The starting design was a nanobody of 125 residues, modelled against thioredoxin. Nothing was measured at the bench: the structures and all effects on binding were computed.

Target sequence: MEIKILGVGCPKCERVEENVKKVIDDIGIHAEVEKVTDIVDMMKYGVMMTPALVVNNETKCQGRVPSIEEIKGWFQI

Starting design: EVQLVESGGGLVQAGGSLRLFCAASGFTLRGLLVAWLRQAPGKRREWVAYIDTDDRPHYADSVRDRFTISRDNAKNTVSLQMNSLKPEDTAIYFCVAQTRAGDDEENDGGNQFHWGQGTQVTVSS

This is the structural model for those sequences.
């Protein structure tokens, strides 16, 4: 499972990362988490606003902090 | 209303040249990071070139020395001169401008991206 967190250095960006880590710990999955901080690298995902959460190359949300329950739903197989 | 519009795409033979334009209305491109990205059918989007907030150009390795990005603040445009075109340059080309997201405590340092609708470039062999 590949997880990309687009954006760093903003309060919402930090909360997205915290929520993602909490879900990984809670359900005990193996996931590769990358923080994408380069502006043009973010553009490759078609993002319109940060923070954004991308799971297996599919943007799940942007411009907001997703809930723990939303993230769990996106991580299940 | 905020809008970016790309133009200058078309069909060209391999080895040929095209010049793309990105025009902004409703906001100024001066001082903004403006990028050209491209997406070929069935492939992921990739960045091609950008001009940063200090007017420094940057290029992907695949287009270095063939493409030139420039900004014209008087016309509120950014252009991409594409020389020595190859069939693998065939794609939809998008212009994207980066601004800060809304200025509140939770979005401090956040980013907003304005996308054009794209212009088709087709390079035949």
């Amino acid at each position: 499972m590949e997880i990309k967190i687009l954006g760093v250095g903003c309060p919402k960006c930090e909360r997205v990362e915290e929520n993602v880590k909490k879900v990984i710990d809670d359900i005990g999955i193996h996931a590769e988490v990358e923080k994408v901080t380069d502006i043009v690298d973010m553009m490759k995902y078609g993002v319109m606003m940060t923070p954004a959460l991308v799971v297996n190359n599919e943007t799940k949300c942007q411009g907001r902090v997703p809930s723990i329950e939303e993230i769990k739903g996106w991580f299940q197989i | 209303e905020v809008q970016l519009v790309e133009s200058g795409g078309g069909l060209v033979q391999a080895g040929g040249s095209l010049r793309l334009f990105c025009a902004a209305s409703g906001f100024t491109l001066r001082g903004l990071l403006v990028a050209w990205l491209r997406q070929a059918p069935g492939k992921r989007r990739e960045w091609v070139a950008y001009i940063d907030t200090d007017d420094r150009p940057h290029y992907a390795d695949s287009v270095r020395d063939r493409f030139t990005i420039s900004r014209d603040n008087a016309k509120n445009t950014v252009s991409l001169q594409m020389n020595s075109l190859k069939p693998e340059d065939t794609a939809i080309y998008f212009c994207v401008a980066q601004t800060r997201a809304g200025d509140d405590e939770e979005n401090d340092g956040g980013n907003q991206f304005h996308w054009g609708q794209g212009t088709q470039v087709t390079v035949s062999s």

Residues are numbered sequentially along each chain, not by an antibody scheme. The binder sat over a target helix, with Leu33, Trp47 and Tyr50 against the target's Val40, and Ala35, Leu37, Val96, Phe113 and Trp115 around the target's Met43. Its long CDR3 loop formed backbone hydrogen bonds with the target's Met48 and Thr50. This design was the first template, the best so far on which each step was built.

## Step 1: Glu106 and Asn107

The variant with tyrosine in place of Glu106 and glutamine in place of Asn107 was predicted to bind about as well as the template. Glu106 had rested against the target's Lys12, while Asn107 grazed Lys12 and Thr50. Neither replacement held a steady contact, suggesting that the old ones contributed little. The template stayed.

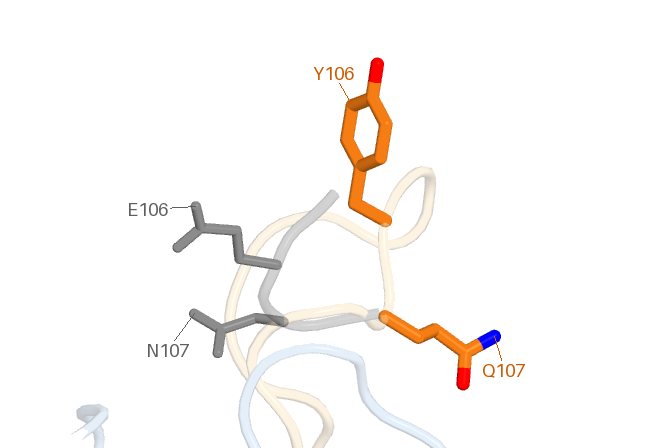
Tyrosine and glutamine in place of Glu106 and Asn107, old side chains (gray) overlaid on new (orange), with no target residue (otherwise blue) near enough to draw. The close-ups each come from a single predicted structure, whose polar contacts are dashed; the discussion ignores those that don't recur across predictions.

## Step 2: Leu33

Swapping in alanine in place of Leu33 left a far weaker predicted binder and was not kept. This CDR1 leucine had lain against the target's Ile39 and Val40; the variant could not be placed with confidence. A lone methyl group was probably too short to cover those hydrophobic side chains.

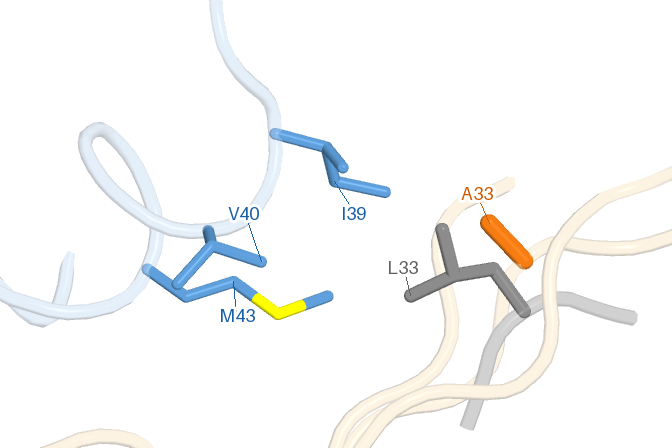
Alanine in place of Leu33, with the target's Ile39, Val40 and Met43.

## Step 3: Glu105

With methionine in place of Glu105, computed target engagement was comparable to that of the template, which was retained. Neither side chain at this CDR3 position touched the target consistently, which may explain why losing the charge mattered little.

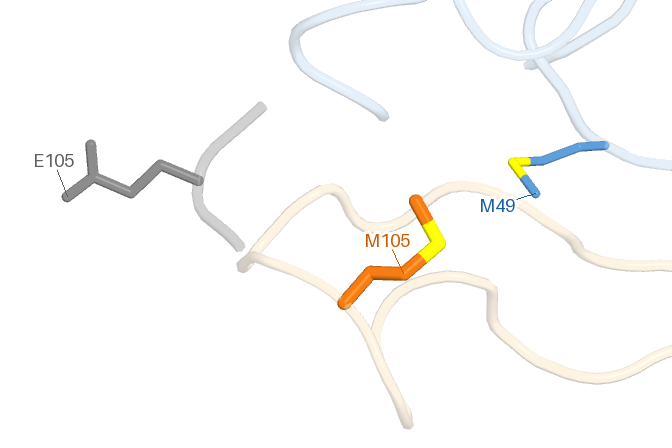
Methionine in place of Glu105, old binder overlaid on the new pose, with the target's Met49.

## Step 4: Gly109

Relative to the template, phenylalanine in place of Gly109 made a roughly equivalent predicted binder. Like the glycine, it only brushed the target's Cys10, so the added ring in CDR3 apparently found no useful surface. It was not carried forward.

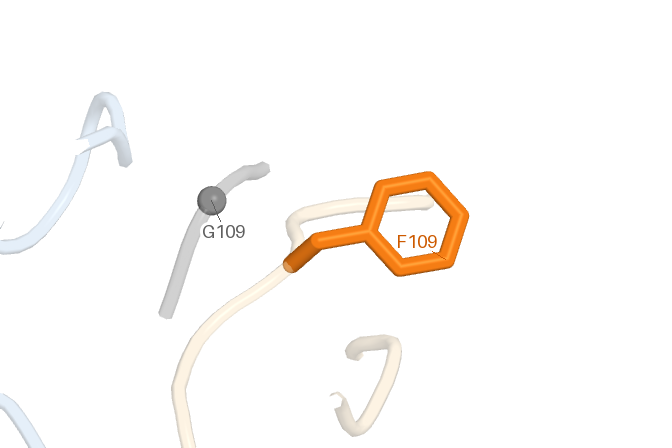
Phenylalanine in place of Gly109, old binder overlaid on the new pose, with no target residue near enough to draw.

## Step 5: Gly110

The variant with alanine in place of Gly110 was expected to bind more tightly and became the template. Both residues made only glancing contact with the target's Cys10 and Thr50, so the contacts did not explain the gain. Alanine restricts the backbone more than glycine and may have steadied CDR3.

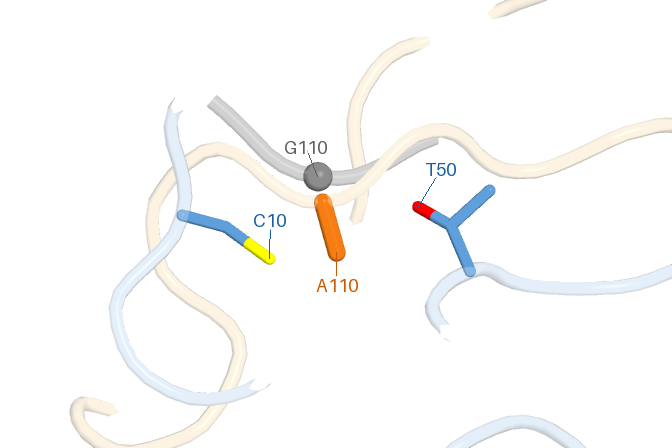
Alanine in place of Gly110, with the target's Cys10 and Thr50.

## Step 6: Val96

Putting isoleucine in place of Val96 weakened predicted binding sharply, and the template stood. Valine, at the base of CDR3, had pressed against the target's Met43, whereas the variant had no reliable pose. The space around that methionine may have been too tight for one more carbon.

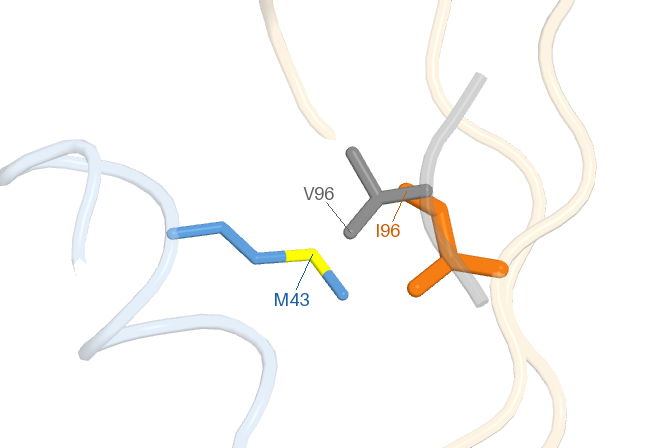
Isoleucine in place of Val96, with the target's Met43.

## Step 7: Gly109 and Phe113

With threonine in place of Gly109 and histidine in place of Phe113, modelled engagement was greatly reduced, and both swaps were dropped. Gly109 had skimmed the target's Gly9 and Cys10. Phe113 had nestled among the target's Ile39, Met42, Met43, Val47 and Met48, bonding backbone to backbone with Met48. No dependable pose remained. A more polar ring in that hydrophobic pocket was a plausible cause, though the two effects could not be separated.

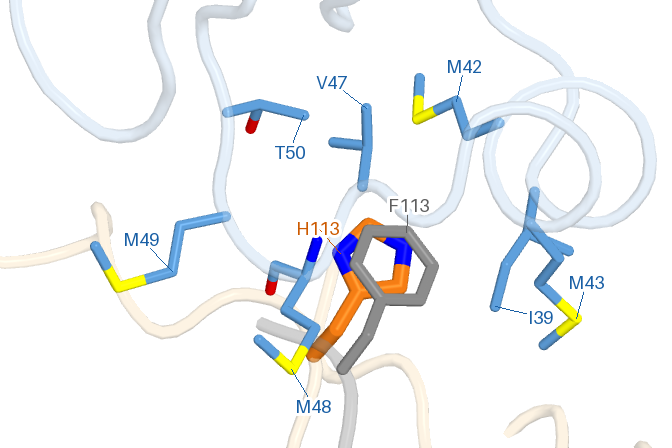
Histidine in place of Phe113, with target residues including Ile39, Met42, Met43, Val47 and Met48.

## Step 8: Arg100 and Asp108

Proline in place of Arg100 and arginine in place of Asp108 made a better predicted binder than the template, and both CDR3 swaps were carried forward. Position 100 had no lasting contact before or after. Arg108 lightly touched the target's Cys10 and Pro11, as aspartate had, and also Gly9, while the binder's Arg44 lost its hydrogen bond to the target's Asn57. These shifts did not account for the gain. A stiffer loop or altered charge may have helped, but neither swap could be credited alone.

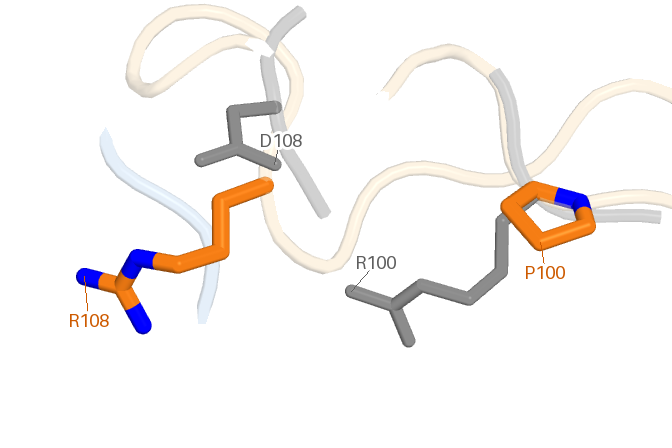
Proline in place of Arg100 and arginine in place of Asp108, with no target residue near enough to draw.

## Step 9: Asn111

The variant with phenylalanine in place of Asn111 was predicted to bind about as tightly as the template and was set aside. This CDR3 position kept its backbone hydrogen bonds to the target's Thr50, and the ring reached Ile39. However, the binder's Phe113 lost contact with the target's Met42, perhaps cancelling the benefit.

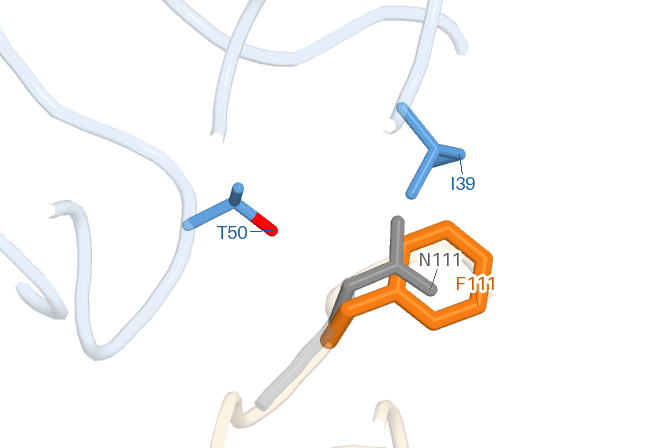
Phenylalanine in place of Asn111, with the target's Ile39 and Thr50.

## Step 10: Glu106

Swapping in glutamine in place of Glu106 left predicted binding much the same, and the template unchanged. Close contact with the target's Lys12 dwindled to a light touch, again suggesting that a negative charge here was dispensable.

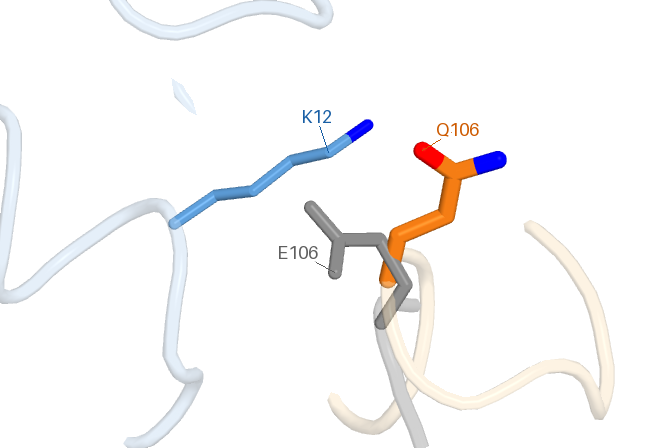
Glutamine in place of Glu106, with the target's Lys12.

## Step 11: Phe113

With aspartate in place of Phe113, computed engagement fell far below the template's, and the swap was rejected. The ring had filled the pocket between the target's helix and its Val47 and Met48; without it, the binder's position was uncertain. A short, charged side chain probably could neither fill that space nor tolerate burial.

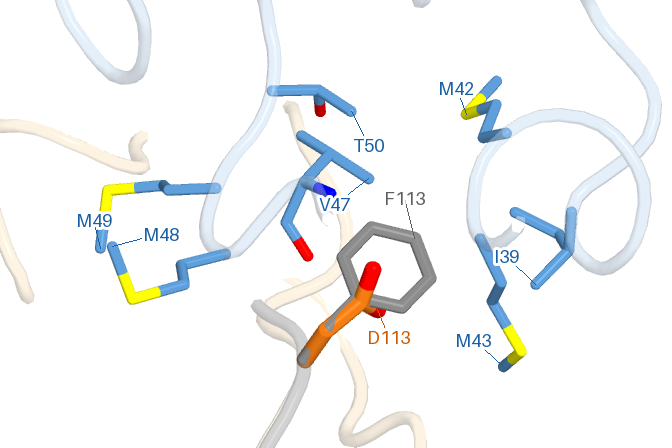
Aspartate in place of Phe113, overlaid on the earlier pose, with target residues including Ile39, Met42, Met43, Val47 and Met48.

## Step 12: Asn111

Relative to the template, leucine in place of Asn111 made a better predicted binder, which became the new template. It preserved the backbone bonds to the target's Thr50 and added packing against Ile39 and Met42. Unlike phenylalanine, leucine seemed to extend the hydrophobic contact without disturbing the binder's Phe113.

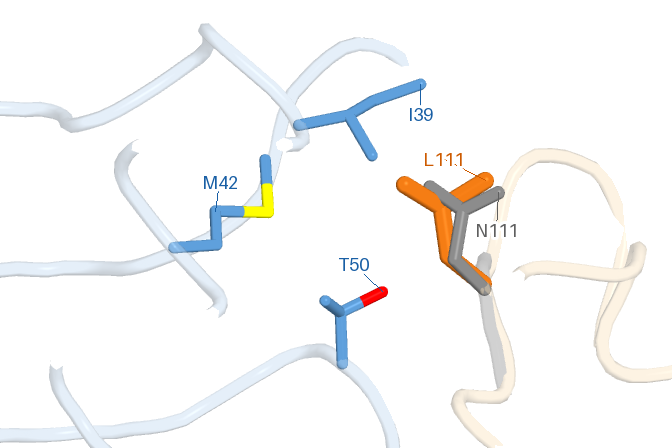
Leucine in place of Asn111, with the target's Ile39, Met42 and Thr50.

## Step 13: Val96

The variant with phenylalanine in place of Val96 was expected to bind far less tightly and was discarded. The ring kept contact with the target's Met43 and added Ile39, and the binder's Gln112, Phe113 and Trp115 gained contacts with the target's Met48 or Thr50. Yet the binder's Leu33 left the target's Val40, and framework Arg45 lost its hydrogen bond and packing with the target's Lys44. The extra bulk probably shifted the binder on the helix.

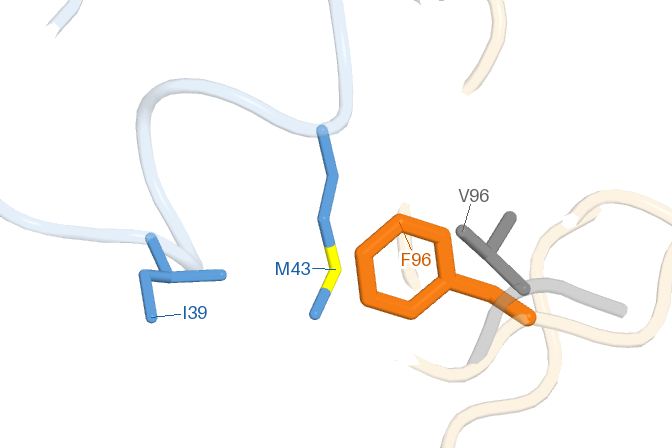
Phenylalanine in place of Val96, with the target's Ile39 and Met43.

## Step 14: Leu111 and Gln112

Putting isoleucine in place of Leu111 and aspartate in place of Gln112 left a much weaker predicted binder, so neither was kept. Position 111 held its backbone bonds to the target's Thr50 but traded Ile39 and Met42 for Val8. Gln112 had leaned on the target's Met49, whereas aspartate scarcely reached Met48 and Met49. Either loss of packing, or both, could have been responsible.

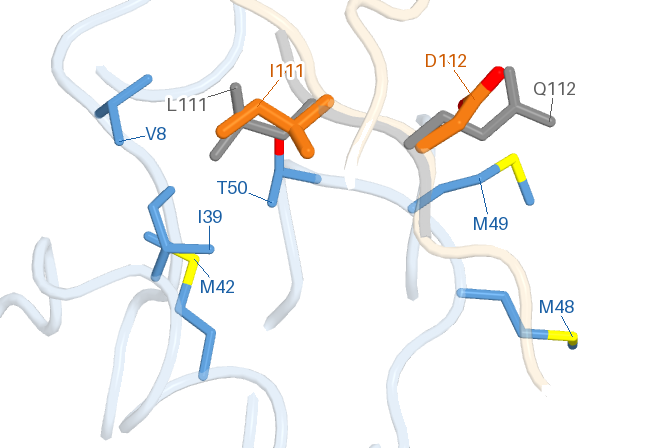
Isoleucine and aspartate in place of Leu111 and Gln112, with the target's Val8, Ile39, Met42, Met48, Met49 and Thr50.

## Step 15: Glu106

With aspartate in place of Glu106, modelled engagement was comparable, and the template stayed. In this template, glutamate both lay against the target's Lys12 and formed a salt bridge with it. The shorter aspartate only grazed the lysine, implying that the bridge added little.

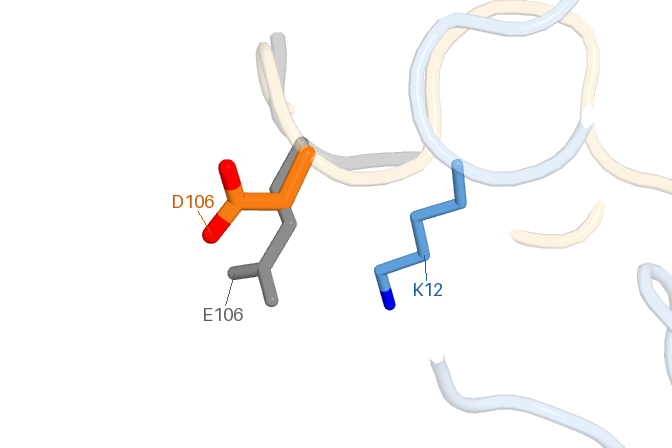
Aspartate in place of Glu106, with the target's Lys12.

## Step 16: Gln112

Relative to the template, valine in place of Gln112 made a roughly equivalent predicted binder and was not adopted. Both side chains rested on the target's Met49, suggesting that the amide was unnecessary. The salt bridge from the binder's Glu106 to the target's Lys12 disappeared at no evident cost.

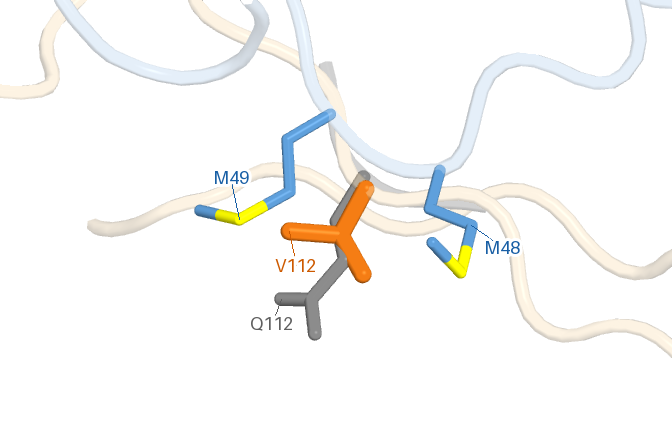
Valine in place of Gln112, with the target's Met48 and Met49.

## The resulting design

The best design came from step 12 and was predicted to bind far better than the start, with a confidently modelled interface. It carried Pro100, Arg108, Ala110 and Leu111.

Final sequence: EVQLVESGGGLVQAGGSLRLFCAASGFTLRGLLVAWLRQAPGKRREWVAYIDTDDRPHYADSVRDRFTISRDNAKNTVSLQMNSLKPEDTAIYFCVAQTPAGDDEENRGALQFHWGQGTQVTVSS

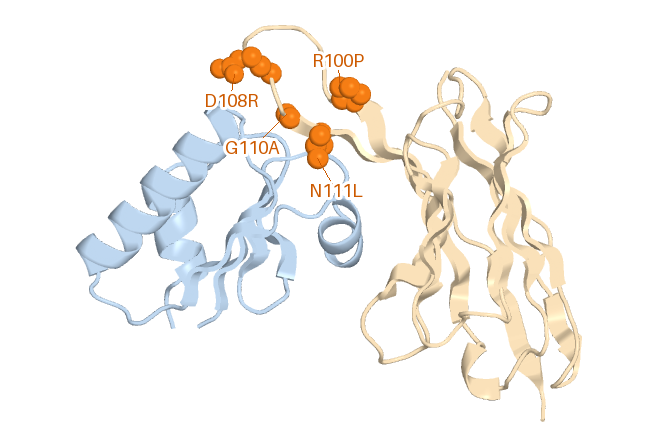
The whole final complex, with the target pale blue, the binder pale orange and side chains that differ from the start as orange spheres.

## What thioredoxin asked of a binder

The predictions favored a closely fitted hydrophobic surface over the target's Ile39, Val40, Met42 and Met43. On the binder, that meant phenylalanine at 113, leucine at 33 and 111, and a compact valine at 96, with the backbones of 111 and 113 bonded to the target's Thr50 and Met48. They also favored alanine at 110 and the pairing of Pro100 with Arg108, for less certain reasons.

Binder positions 105 to 107 tolerated the swaps tried, 109 accepted phenylalanine, and either glutamine or valine served at 112. The changes to avoid, by these predictions, were shrinking 33 to alanine, enlarging 96 and placing aspartate at 113, along with the combinations of Thr109 with His113 and Ile111 with Asp112.